User: The target is the Thermoplasma cell division protein SepF.

Target sequence: MIMLFKKKADQKKNDGRIKYIDLARYPPENSPEDQKLVKVAEIYTYEDLLDASRFIYNGNILMVDISGVTDEVSSRRILEKCASIGKEINGDVAKVSKNMIMITPNGIKIDREKYRGSMSIV

Starting minibinder: MAEQVELELKSRVDRREPFNPDVYQMRDKGLVRNELERYFPGVDLVSSSREILERDEDGRPTVVDFRFRIRGPADDIRAVQDAVEEAQ

Backbone model:
């Protein structure tokens, strides 16, 4: 669970219609400019996707495994959200298999031409 | 129709080294939007902006305030305010 609005003990400055927040940062070492990992997220609900989205916003490649998603409404909602996130970050989004969605950050394109290995005749 | 109220959230990033504020703004905007969608679905992120507070010798930003204007029904906005105070 990501809790960006996590409470601290005690005093903060309030200015009427302005509330100061201390966004819970993902580890300080995970700068969007510095981090390039491939993260695999096995998700079961739409909320799991919202939690996992931090990895793509932090500049990683995100592999979203939806094999555990049991209803078509949730599956469609997840796919649409993945596409929306990809567009927002100027990245790329593709369904790389039946149950696997790949989201890449800006600067990494997903080649839609699939390389196919050959099978020996049996 | 529920009465719509706005609130401005502000977060300071102080890296003690230069950073690209566009990258941080995009990230934080997405994270705030997804947090709202998950926990406060009646609340929308209307806009985001930033103010560069400090720069290094080469003029590169080192301390930046990011602002997020959110909007929703009064009860939902109060819930966000309570959560922010709990998180602070």
């Amino acid at each position: 669970m990501i809790m960006l609005f996590k409470k601290k003990a005690d005093q903060k400055k309030n200015d009427g219609r302005i509330k100061y927040i201390d966004l819970a940062r993902y580890p300080p070492e995970n700068s969007p400019e510095d981090q390039k990992l491939v993260k695999v997220a096995e998700i079961y609900t739409y909320e799991d996707l919202l939690d996992a989205s931090r990895f793509i916003y932090n500049g990683n490649i995100l592999m979203v495994d939806i094999s555990g998603v049991t209803d078509e409404v949730s599956s469609r909602r997840i796919l649409e959200k993945c596409a929306s996130i990809g567009k927002e970050i100027n990245g790329d989004v593709a369904k790389v298999s039946k149950n696997m969605i790949m989201i890449t950050p800006n600067g990494i394109k997903i080649d839609r031409e699939k390389y196919r290995g050959s099978m020996s005749i049996v | 129709m529920a009465e719509q109220v706005e609130l401005e959230l502000k977060s300071r990033v102080d890296r003690r080294e230069p950073f690209n504020p566009d990258v941080y703004q995009m990230r934080d905007k997405g994270l705030v939007r997804n947090e709202l969608e998950r926990y406060f679905p009646g609340v929308d992120l209307v806009s985001s902006s930033r103010e560069i507070l400090e720069r290094d010798e080469d003029g590169r930003p080192t301390v930046v305030d990011f602002r997020f204007r959110i909007r929703g029904p009064a009860d939902d906005i109060r819930a966000v305010q309570d959560a922010v105070e709990e998180a602070q």

The structures and outcomes here are all computational: a prediction, not an assay, decides each verdict.

What's V5P/L7F/K10H likely to do to binding?

Model: Likely nothing. These changes lie in the binder's first strand, but neither version docks convincingly, so there are no contacts to compare. The starting design stays as the parent.

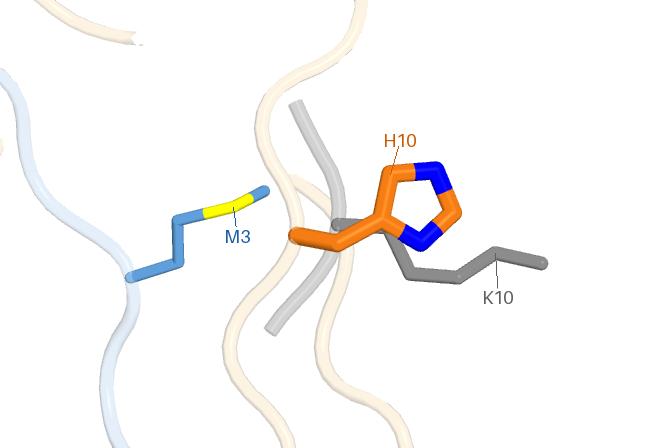
K10H near target M3, with the old binder overlaid on the new pose, the old side chain gray, the new one orange and the target's residues blue. Throughout, dashed lines are the polar contacts of just the one model drawn; the text goes by what most predictions agree on, which may be fewer bonds.

User: Following R27Y/Y39R, how does the binder compare with the parent?

Model: It is predicted to bind better and becomes the parent. A well-defined pose appears, with Y27 in the binder's first helix lying against target Y57, N58, G59 and I89. Binder R39, in the same helix, makes no consistent contact. The aromatic ring plausibly anchors the helix, though neither change is tested alone.

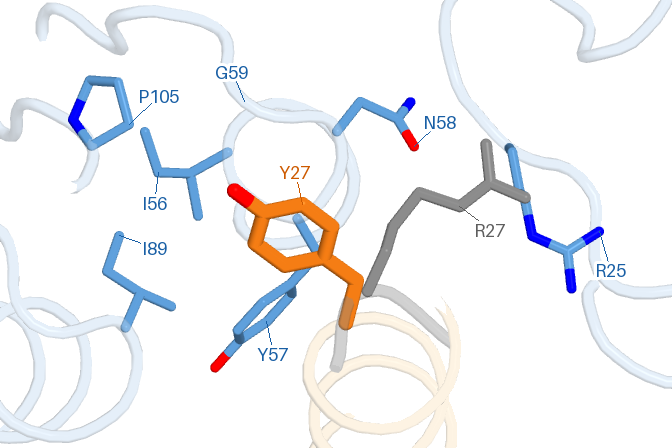
R27Y with target Y57, N58, G59 and I89.

User: If K10Y/Y27F were the only difference from the parent, would binding remain the same?

Model: No, it is predicted to fall sharply, and the pose becomes uncertain. In the parent, K10 rests on target I18 and Y20 while its backbone pairs with target K19 and I21. A bulky ring there, the lost hydroxyl at binder position 27, or both could be responsible.

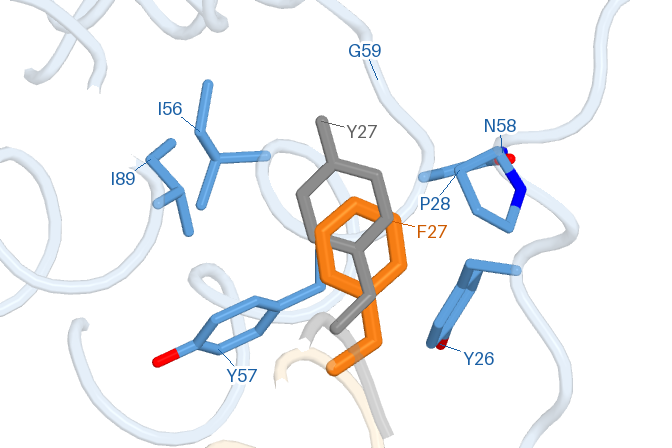
Y27F with target Y57, N58, G59 and I89.

User: Imagine a mutant that differs from the parent only by E37D. How does its affinity compare?

Model: Predicted affinity is much lower, with no reliable pose. E37, in the binder's first helix, hydrogen-bonds to target Y46, lies against Y46 and L50, and forms a salt bridge with K81. Aspartate keeps the charge but is a methylene shorter, so reach probably matters.

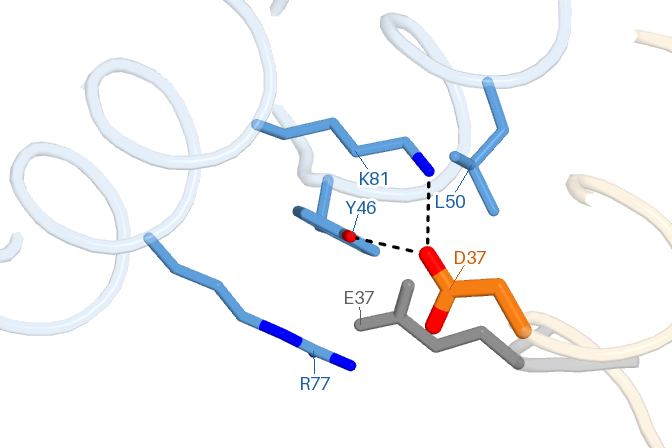
E37D with target Y46, L50, R77 and K81.

User: What's K10R likely to do to binding?

Model: Likely enhance it, and this mutant becomes the parent. Arginine keeps lysine's packing and backbone pairing and adds a hydrogen bond to target Y20. Binder R12 and D65 also gain hydrogen bonds to that tyrosine, which may explain the improvement.

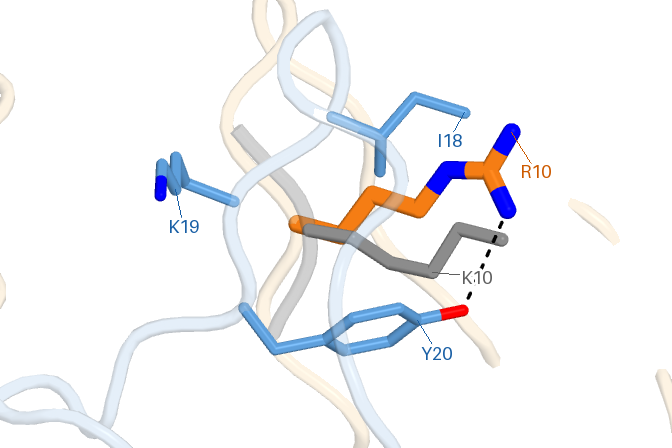
K10R with target I18, K19 and Y20.

User: After R10A/Y24E/V84I, how does binding compare with the parent's?

Model: It is predicted to be better, and all three changes carry forward. Binder A10 gives up the contact with target I18 and the hydrogen bond to Y20, but retains the backbone pairing. In the first helix, E24 trades tyrosine's contacts with target R25, S31 and P32 for a salt bridge to R25. In the second, the larger I84 adds target K7 and K19 to valine's contacts with F5 and I21. This mutant alone cannot apportion the credit.

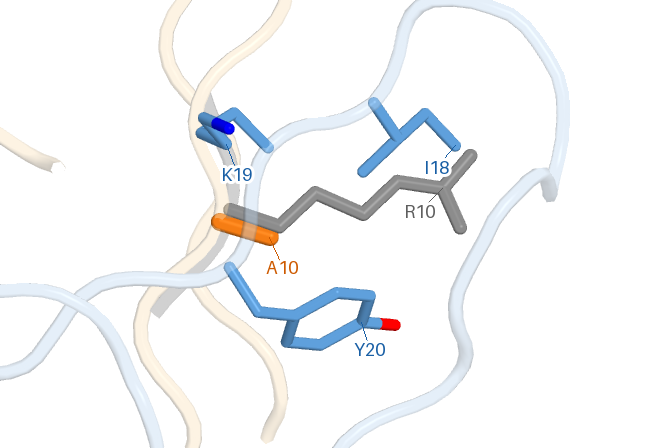
R10A with target I18, K19 and Y20.

User: With M26I/E85D as the only difference, does binding stay the same?

Model: No, it is expected to increase, making this the new parent. In the binder's first helix, I26 touches target E88 as well as methionine's partner, I89. In the second, D85 keeps a salt bridge to target K19 but loses the one to K7. Binder R33 also gains a hydrogen bond to target Y57. The first helix may sit better, but either change could be responsible.

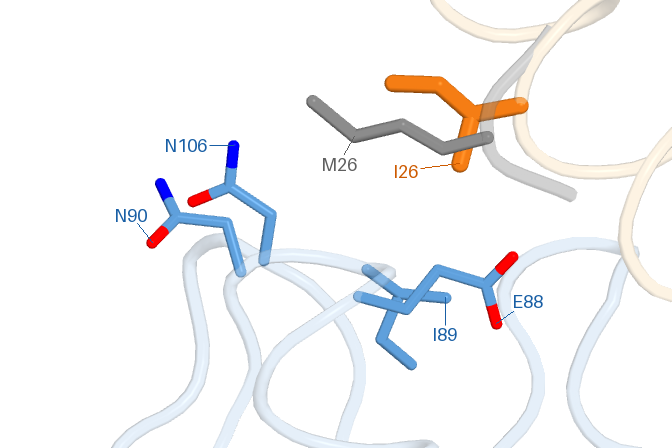
M26I with target E88, I89, N90 and N106.

User: Picture the parent with I26R/E37D/L53F. How does its affinity compare?

Model: Computed affinity is lower, so the parent stays. Binder R26 replaces packing against target E88 and I89 with a hydrogen bond to E88's backbone. D37 loses target Y46 and K81 and only grazes L50, consistent with its earlier failure alone. Binder position 53, in the second strand, has no lasting contact either way.

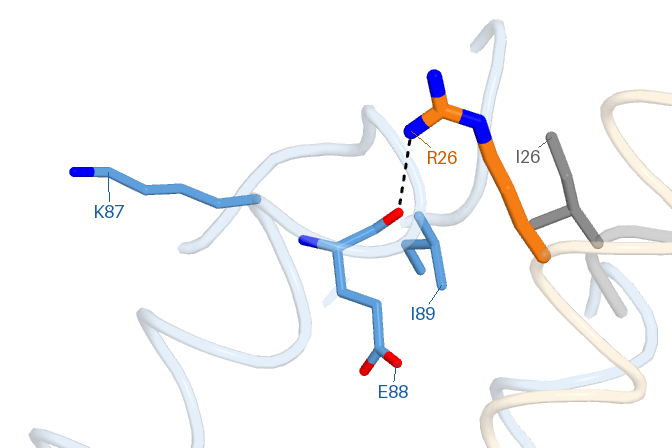
I26R with target K87, E88 and I89.

User: What's the likely effect of Q81W on binding?

Model: It likely diminishes it. Q81, in the binder's second helix, has no stable partner, whereas tryptophan leans on target K19. However, binder Y27 loses its contact with target N58, N34 its hydrogen bond to target Y57, and R38 its contact with target E47. Accommodating the ring may unsettle the first helix, despite new contacts with target F5.

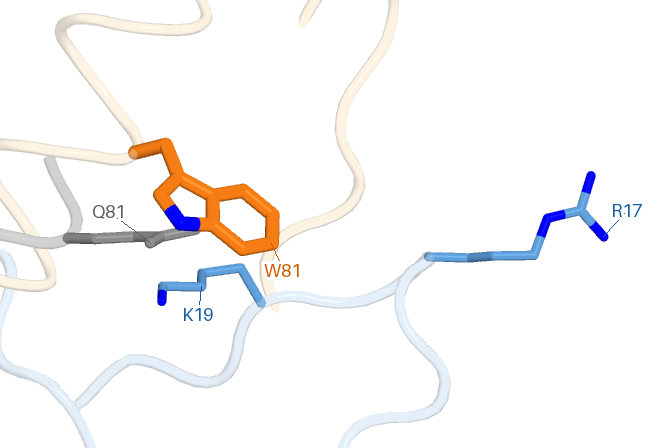
Q81W with target R17 and K19.

User: Following D28Q, how does the binder compare with the parent?

Model: It is predicted to bind far worse. D28, in the binder's first helix, rests on target L23 and forms a salt bridge with R25. Neutral glutamine keeps the packing but loses the bridge, suggesting that the negative charge is what counts.

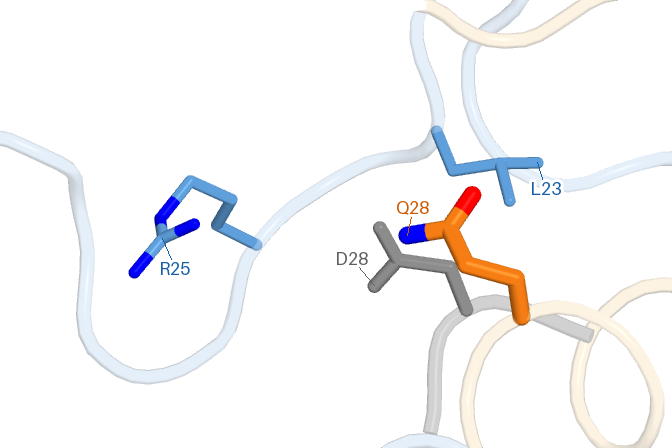
D28Q with target L23 and R25.

User: If only S11G/N34S separated a mutant from the parent, would binding be unchanged?

Model: No, modelled binding drops steeply. N34, in the binder's first helix, touches target L50 and hydrogen-bonds to S53, Y57 and K81, while the shorter serine reaches only S53. In the first strand, G11 loses most of serine's contact with target L23 and may loosen the backbone. Both changes could contribute.

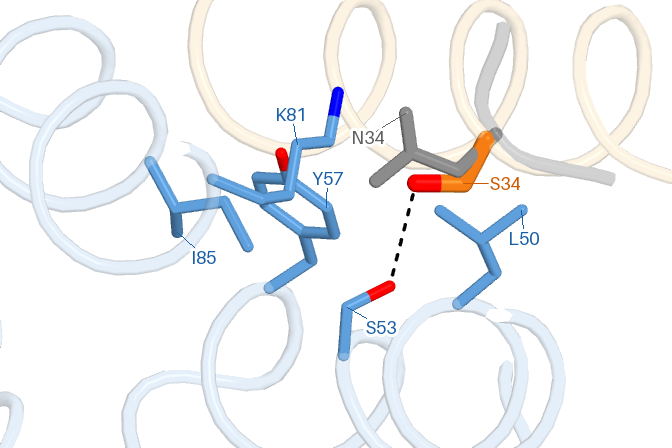
N34S with target L50, S53, Y57 and K81.

User: Imagine R12W as the sole change. How does affinity compare?

Model: It is predicted to be lower. Tryptophan, in the binder's first strand, still lies against target Y20 but loses arginine's hydrogen bond to it. Binder D65 also lets go of that tyrosine, so packing alone seems a poor substitute for the polar network.

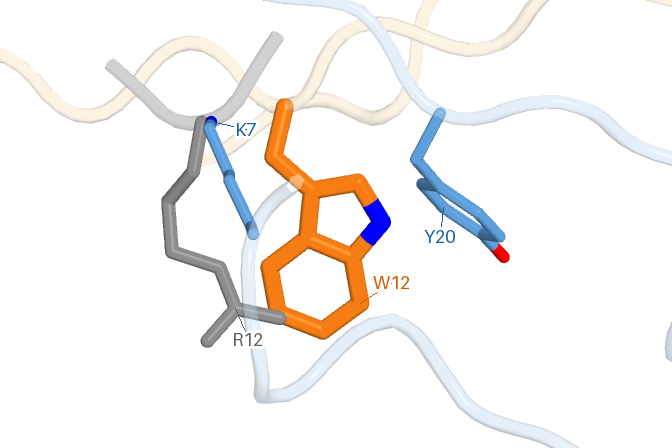
R12W with target K7 and Y20.

User: What's A10H/N34D/Q81R likely to do to binding?

Model: Likely diminish it greatly, leaving no dependable pose to interpret. Aspartate lacks the hydrogen-bond donor of binder N34, histidine puts a ring on the pairing strand, and arginine adds charge at a position without a steady partner. Their effects cannot be separated.

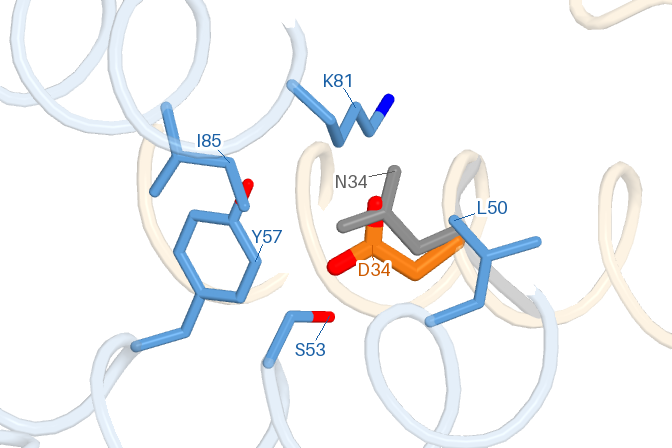
N34D overlaid on the parent's pose, with target L50, S53, Y57 and K81.

User: After E24Y, how does binding compare with the parent's?

Model: It is predicted to be far worse. Restoring the original tyrosine removes the salt bridge to target R25, which the ring only brushes, and binder N34 loses its hydrogen bond to target Y57. This isolates the value of E24 in the current parent and, like D28Q, suggests that R25 favors acidic partners.

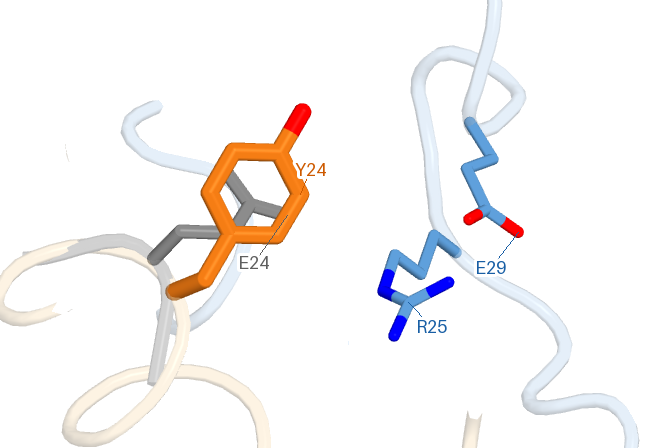
E24Y with target R25 and E29.

User: If L31I/I84K were the only difference, would binding hold steady?

Model: No, a large decrease is predicted, and the binder no longer settles into a clear pose. L31, in its first helix, nestles against target L23, R54 and Y57, while I84 lies against target K19 and I21. Isoleucine's branching near the backbone may fit poorly, or lysine may repel target K19, but neither is tested alone.

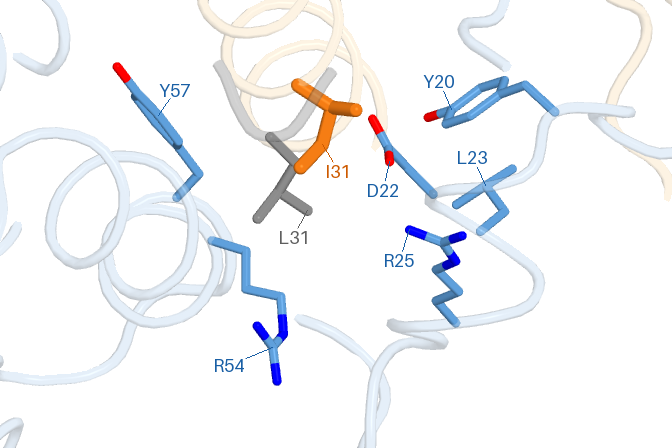
L31I with target L23, R54 and Y57.

User: Consider a version differing only by A10Y/D65L. How does its affinity compare?

Model: Expected affinity is much lower. Binder Y10 touches target I18 and Y20 but loses alanine's backbone pairing with K19 and I21. In the third strand, L65 cannot make aspartate's hydrogen bond to target Y20 and scarcely meets it. The pose shifts, and binder Y27 and L31 lose contacts, suggesting that disturbing the sheet also dislodges the helix.

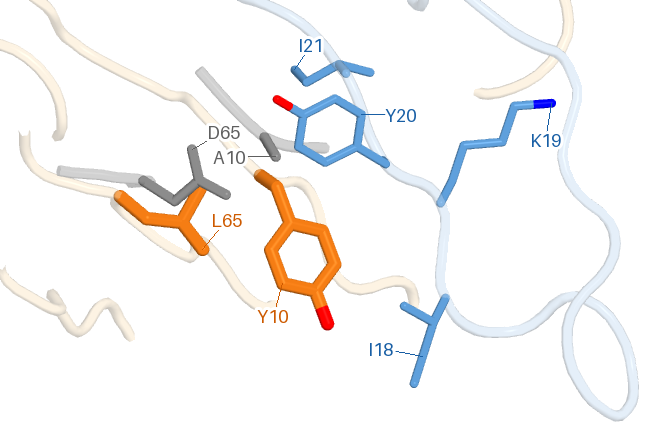
A10Y/D65L with target I18, K19, Y20 and I21.

User: Which design is best overall, and what does this target want from a binder?

Model: The best carries K10A/Y24E/M26I/R27Y/Y39R/V84I/E85D and is predicted to bind far better than the start.

Final sequence: MAEQVELELASRVDRREPFNPDVEQIYDKGLVRNELERRFPGVDLVSSSREILERDEDGRPTVVDFRFRIRGPADDIRAVQDAIDEAQ

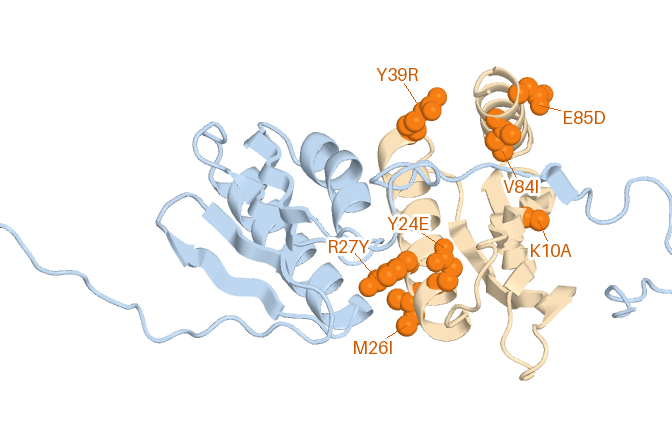
The final complex, with the target pale blue, the binder pale orange and side chains that differ from the start as orange spheres.

The predictions favor a binder strand that pairs with the backbone of target K19 and I21, with polar R12 and D65 hydrogen-bonding to target Y20. Binder position 10 accepts arginine or alanine. Rings there never accompany a gain, though they are never tested alone.

Along the binder's first helix, they favor acidic E24 and D28 facing target R25, and I26, Y27 and L31 covering the surface around target I89, Y57 and L23. Farther on, N34 supplies an amide for target S53, Y57 and K81, and E37 an acid long enough to reach target Y46 and K81. In the second helix, nonpolar I84 and acidic D85 meet target K19, though their individual worth is unresolved.

The predictions argue against removing the charge at binder position 24 or 28, shortening E37, or placing tryptophan at 12 or 81. With less certainty, since the changes come in combinations, they also discourage replacing binder Y27, L31 or N34, or putting a positive charge at 84.